The target is a glutaredoxin from Tautonia, one of a family of small redox proteins. Its sequence is: MRLPLLSRLLAPRARADHLVVTVYSRAECSCCDRARAVIEPRRLRHGFRVEVVDVDADPALAEAYGGLVPVVSVDGKVRFRGEVDPALLDRLLEAEADRKTHIQASS

The site spans several strands, a neighbouring helix and nearby loops. The binder is a nanobody, numbered sequentially rather than by an antibody scheme, and it starts as: QLQLVESGGGLVQAGGSMRLSCAASRNFFIILGGWHRQAPGKQRELVAKISHVITVAADSVKGRFTISRDNTKNTVYLQMNSLKVEDTAVYYCAAYDDFEFDPYWGQGTQVTVSS

Predicted complex (target, then binder):
Amino acid sequence: MRLPLLSRLLAPRARADHLVVTVYSRAECSCCDRARAVIEPRRLRHGFRVEVVDVDADPALAEAYGGLVPVVSVDGKVRFRGEVDPALLDRLLEAEADRKTHIQASS
Amino acid sequence: QLQLVESGGGLVQAGGSMRLSCAASRNFFIILGGWHRQAPGKQRELVAKISHVITVAADSVKGRFTISRDNTKNTVYLQMNSLKVEDTAVYYCAAYDDFEFDPYWGQGTQVTVSS
Repeated sequence: MRLPLLSRLLAPRARADHLVVTVYSRAECSCCDRARAVIEPRRLRHGFRVEVVDVDADPALAEAYGGLVPVVSVDGKVRFRGEVDPALLDRLLEAEADRKTHIQASS
Repeated sequence: QLQLVESGGGLVQAGGSMRLSCAASRNFFIILGGWHRQAPGKQRELVAKISHVITVAADSVKGRFTISRDNTKNTVYLQMNSLKVEDTAVYYCAAYDDFEFDPYWGQGTQVTVSS
């Protein structure tokens, strides 16, 4: 498909490539598929990294999230459950890109 | 309150290797783990972080340091190779779980690289 290549060439450079987005998912989950469909164009645009984690591959995850998928975290902080609002995701990505340069010392 | 315990630090010659470990207390599930370091007179900086399989490392350590995790032991590791004197710092483990907005921090472990 030529559109994905063109979209990649036009995407903003690496403004959020320090972020890791995790989608907790399972097989045959239409809500999970819709969440990923919202996230993927933003990955191409903003350069953050995405992993999709099958909660059924890990008993601890199945216990924690199995009835709650999709669950979406950004750098370890859960930000969405059930659905991903595109407008809220866009605002979140912009805010996290602006803030994420250092982690403050504990004291 | 959950606790993170770092181990594995100490003195090492430049060019050498060292492995740091960070074990979380019982019943703590790490969503994102990481290592930060603070050299004297400098701000604490991210060294590397790991989600379930994706890793991100600072440019200064990329190719030399590898972060990994073992979920059965609730532990995050930092393998440091080709160490340089400028890697000398206190190394802090950090972790997020799904219940907190701020990371948990370990007490720190000193790594000293001698020439």

Every structure and every effect on binding here is a presumably reasonable guess by computation, and none is a measured result.

Problem: The starting design is the first running best. Its I54, in CDR2, rests against target V20, R49, V50 and E51, with a backbone hydrogen bond to E51. Does I54N make the association less stable?

Solution: Yes, it is predicted to be less stable, and no reliable pose emerges. Polar asparagine probably makes a poor cover for the target's valines.

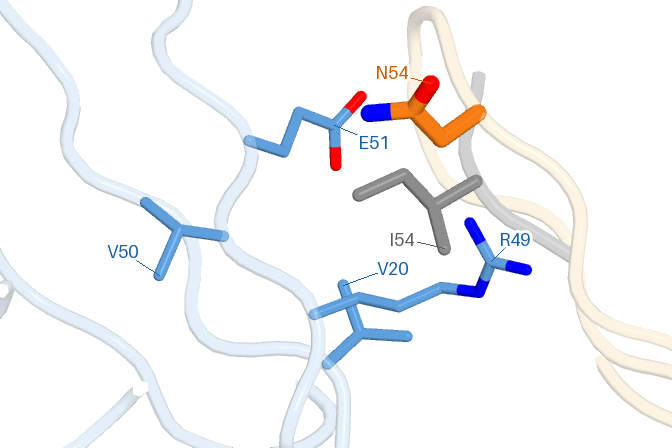
Binder edit I54N beside target V20, R49, V50 and E51, with the old side chain gray, the new one orange and target residues blue. Each close-up shows one of several predicted models, with close polar atoms joined by dashes; the description keeps to bonds found in a majority of the models.

Problem: Binder V56, also in CDR2, leans on target R49. What happens to binding in the V56E variant?

Solution: It likely goes down. Glutamate could in principle pair with arginine, but the complex is too uncertain to show this. Valine's nonpolar contact may be worth more.

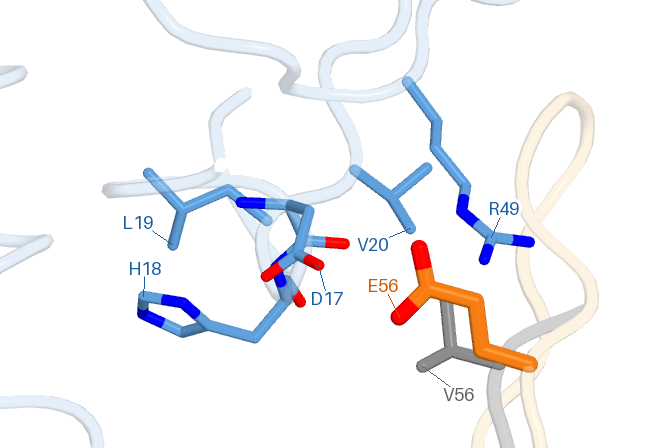
V56E laid onto the earlier pose, near target H18, V20 and R49.

Problem: Binder S51 in CDR2 hydrogen bonds to target E51. Can you tell whether S51K improves affinity?

Solution: Predicted affinity drops, and the binder cannot be placed with confidence. Despite its complementary charge, lysine is probably too long for the space serine occupies.

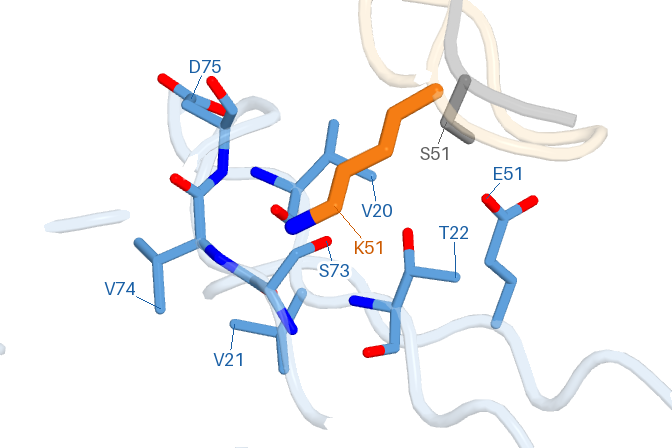
S51K laid onto the earlier pose, near target T22, E51 and S73.

Problem: Binder K49 in CDR2 forms a salt bridge with target D75 and a hydrogen bond to the backbone of target H18. If built, would K49H beat the running best?

Solution: Probably not; it is expected to fall short, with no dependable pose. Shorter and mostly uncharged, histidine presumably cannot keep both links.

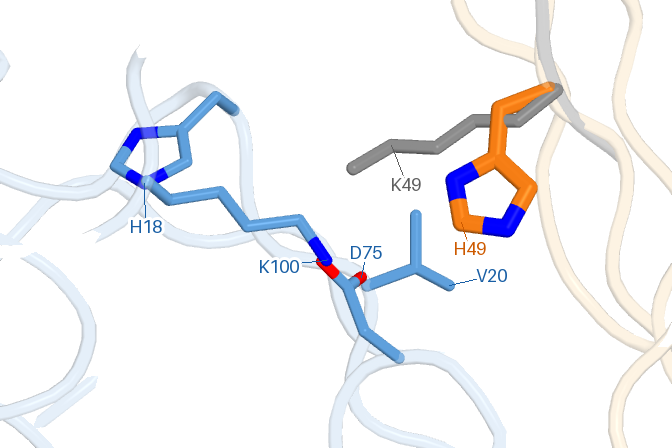
K49H laid onto the earlier pose, near target H18 and D75.

Problem: This round returns to binder I54, which covers target V20 and R49 through E51. Does I54Q make the binder stickier?

Solution: No, it is modelled as less sticky, and its placement is unclear. Glutamine is longer than asparagine yet also loses, suggesting that polarity is the trouble.

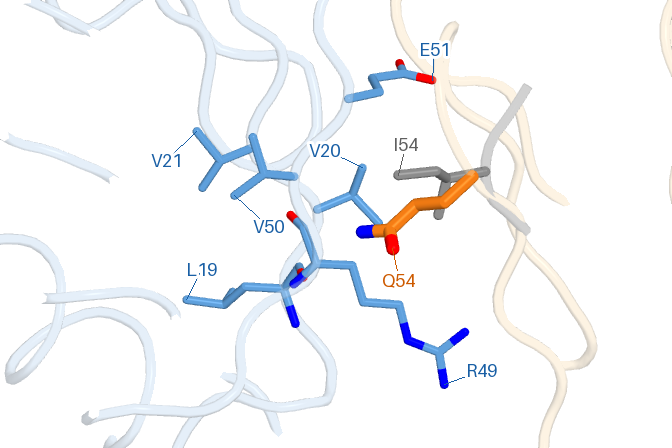
I54Q laid onto the earlier pose, near target V20, R49, V50 and E51.

Problem: Binder L32 in CDR1 lies against target D75. Does L32R make the association less stable?

Solution: Yes, computed stability falls, and no convincing complex forms. Arginine may be too bulky here, or may compete with binder K49 for the same aspartate.

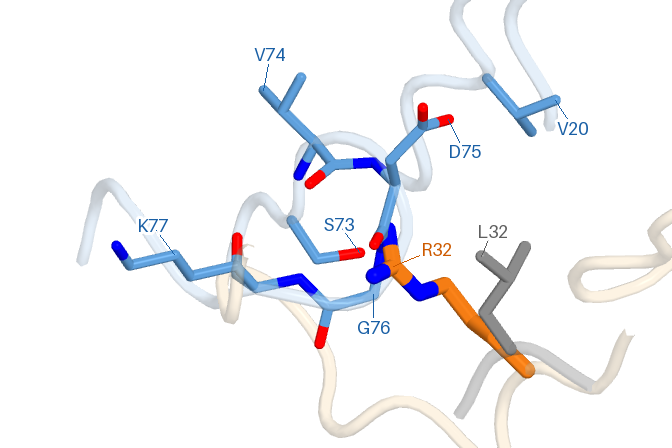
L32R laid onto the earlier pose, near target D75, G76 and K77.

Problem: Binder K49 still links target H18 and D75. What happens to binding with K49E?

Solution: It likely goes down, leaving the pose unresolved. Reversing the charge would be expected to turn attraction to target D75 into repulsion.

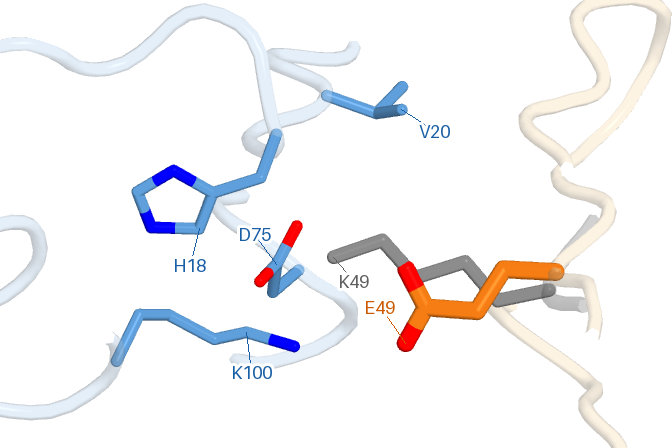
K49E beside target H18, V20, D75 and K100.

Problem: Binder T55 in CDR2 only grazes target R49. Would you say T55Q improves affinity?

Solution: No, predicted affinity drops, and no trustworthy pose remains. So faint a contact does not explain the loss.

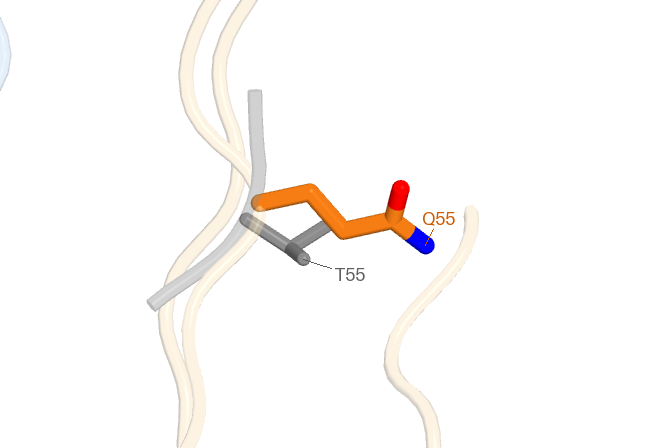
T55Q laid onto the earlier pose, with no target residue close enough to draw.

Problem: T55Y puts an aromatic ring at the same position, on the fringe of target R49. Would this variant outdo the running best?

Solution: Probably not; it falls short in the prediction, again without a clear pose. Both replacements remove threonine's branch next to the backbone, which may help shape CDR2.

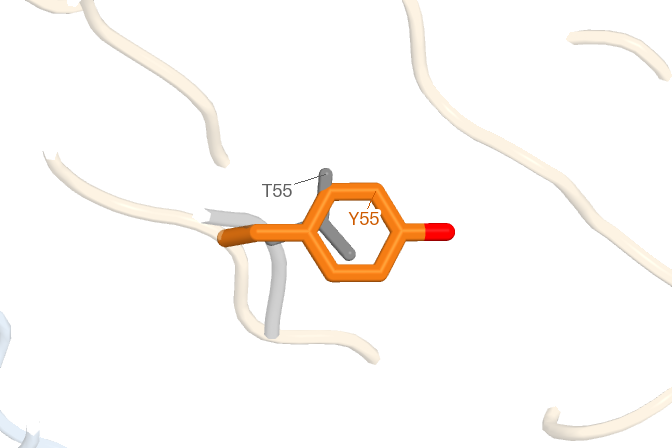
T55Y laid onto the earlier pose, with no target residue close enough to draw.

Problem: Binder V53 in CDR2 makes a backbone hydrogen bond to target E51. Does V53S make the binder stickier?

Solution: Yes, it is predicted to be far stickier, and V53S joins the running best. Serine keeps the backbone bond and adds a side-chain hydrogen bond to target E51, while binder L32 gains contact with target G76. A hydroxyl likely suits the neighbouring carboxylate much better than valine's methyl groups do.

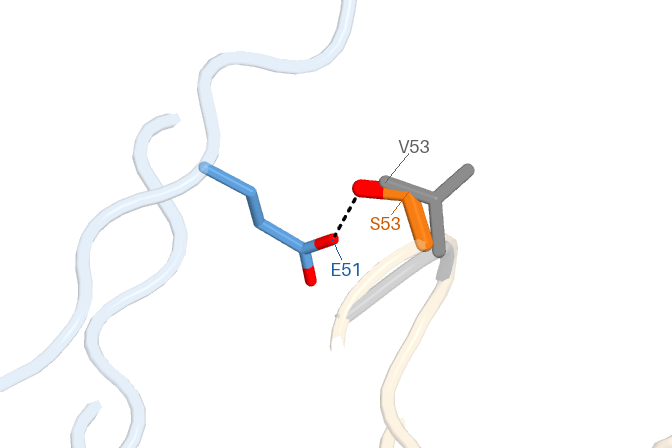
V53S beside target E51.

Problem: Binder I31 in CDR1 sits against target G76. Does I31F make the association less stable?

Solution: No, modelled stability is about the same, and the edit is not kept. The ring merely brushes target Y24, binder F29 loses target L61, and binder L32 loses target G76. These thinner contacts do not explain the even result.

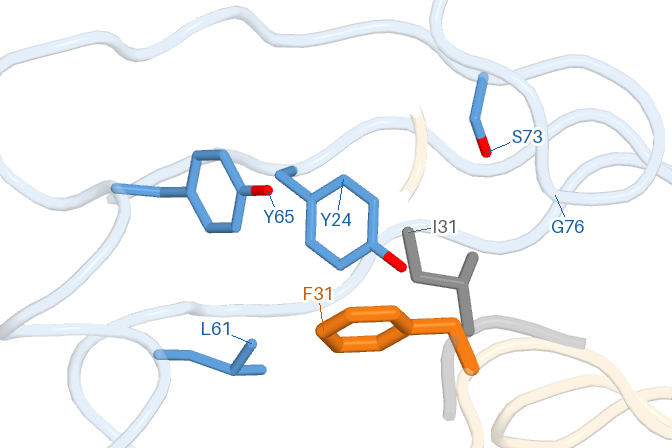
I31F among target Y24, L61, Y65 and G76.

Problem: In the running best, D98 of CDR3 touches and hydrogen bonds to target Y65, and forms a salt bridge with target R81. What happens to binding in the D98Q variant?

Solution: It likely goes up, and D98Q is carried forward with V53S. Glutamine settles against target A64 and Y65, although the salt bridge goes and binder L32 loses target G76. A longer, neutral side chain may fit this helix better and cost less to pull out of water.

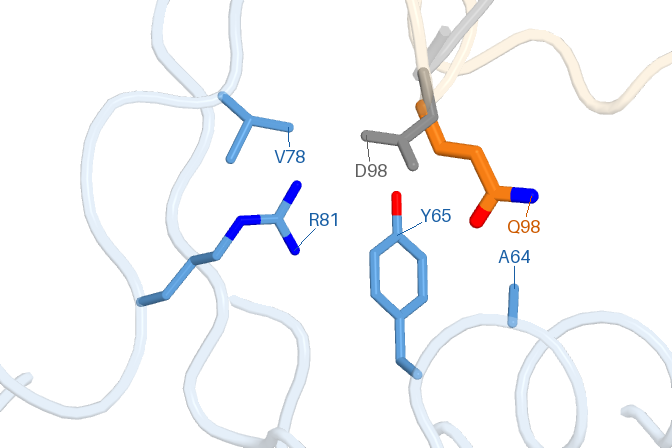
D98Q beside target A64, Y65, V78 and R81.

Problem: Binder F29 in CDR1 now rests on target L61. Could you tell me whether F29I improves affinity?

Solution: Yes, predicted affinity improves, and F29I is kept too. Isoleucine touches target A60 as well as L61, and binder K49 and Y96 both gain packing against target D75. The smaller hydrophobic side chain perhaps lets the whole binder sit more snugly.

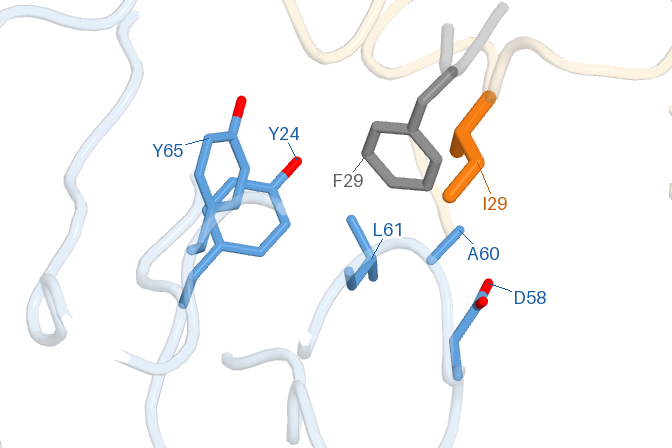
F29I beside target A60, L61 and Y65.

Problem: With those edits in place, binder I31 lies against target Y24. If built on this background, would I31F beat the running best?

Solution: Probably not; this time it is expected to fall short. The ring finds no lasting contact, the pose shifts, and binder Y96 and Q98 lose target D75 and A64 respectively. Phenylalanine helps on neither background, and the present fit may leave less room for it.

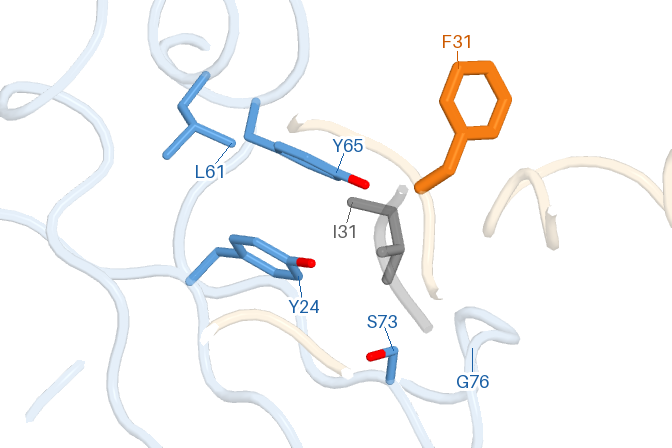
I31F among target Y24, L61, Y65 and S73.

Problem: Binder I54 continues to cover target V20, R49, V50 and E51. Does I54E make the binder stickier?

Solution: No, it is computed to be far less sticky. Glutamate loses target V50 while touching the others, and the binder shifts. As with the amides, a polar group seems ill suited to this patch, and its charge may also repel target E51.

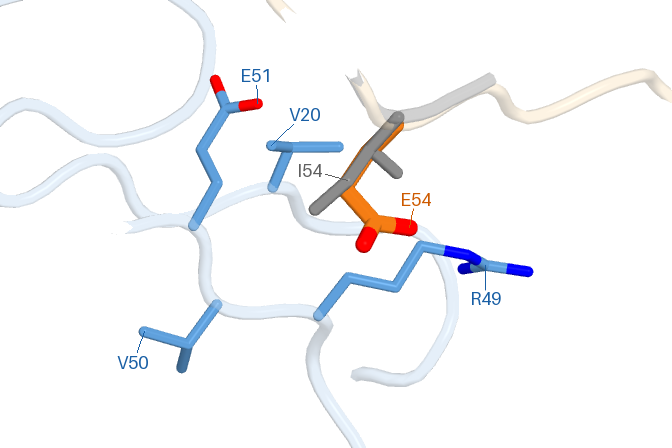
I54E beside target V20, R49, V50 and E51.

Problem: Binder L32 still touches target D75. Does L32E make the association less stable?

Solution: Yes, it is predicted to be far less stable, with no credible pose. Repulsion from the aspartate is plausible, but since arginine also loses, leucine's nonpolar shape probably matters in itself.

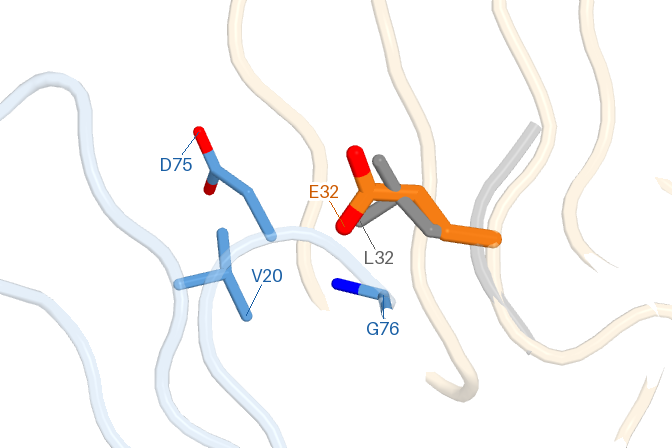
L32E beside target V20, D75 and G76.

The best design overall carries F29I, V53S and D98Q. Its interface is confidently modelled, and it is predicted to bind far better than the start. Its sequence is: QLQLVESGGGLVQAGGSMRLSCAASRNFIIILGGWHRQAPGKQRELVAKISHSITVAADSVKGRFTISRDNTKNTVYLQMNSLKVEDTAVYYCAAYDQFEFDPYWGQGTQVTVSS

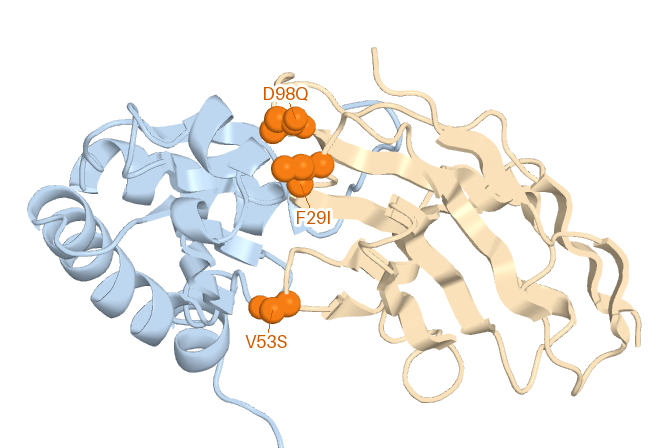
The whole final complex, with the target pale blue, the binder pale orange and side chains that differ from the start as orange spheres.

The predictions favor a binder whose CDR2 surrounds target E51 with hydrogen bonds, from small serines at binder positions 51 and 53 and through the backbone at 52 and 53. Binder H52 also reaches target Y24. Beside this polar cluster, they favor a hydrophobic isoleucine at binder position 54 over target V20 and V50, and a lysine at 49 linking target D75 and H18. Binder T55 and V56 fare better than the replacements tried.

Around that core, the predictions favor aliphatic side chains in CDR1: I29 on target A60 and L61, I31 on target Y24, and L32 on target D75. In CDR3, neutral Q98 suits target A64 and Y65, while binder Y96 and F101, neither of them varied, cover target D75 through K77 and R79.

The modelled results argue against polar or charged residues at binder position 54, either charge at 32, a long lysine at 51, aromatic bulk at 29 or 31, and giving up the positive charge at 49. An opposite charge nearby on the target is not enough to justify a charged edit, since the predicted gains here all come from neutral side chains that appear to fit their surroundings.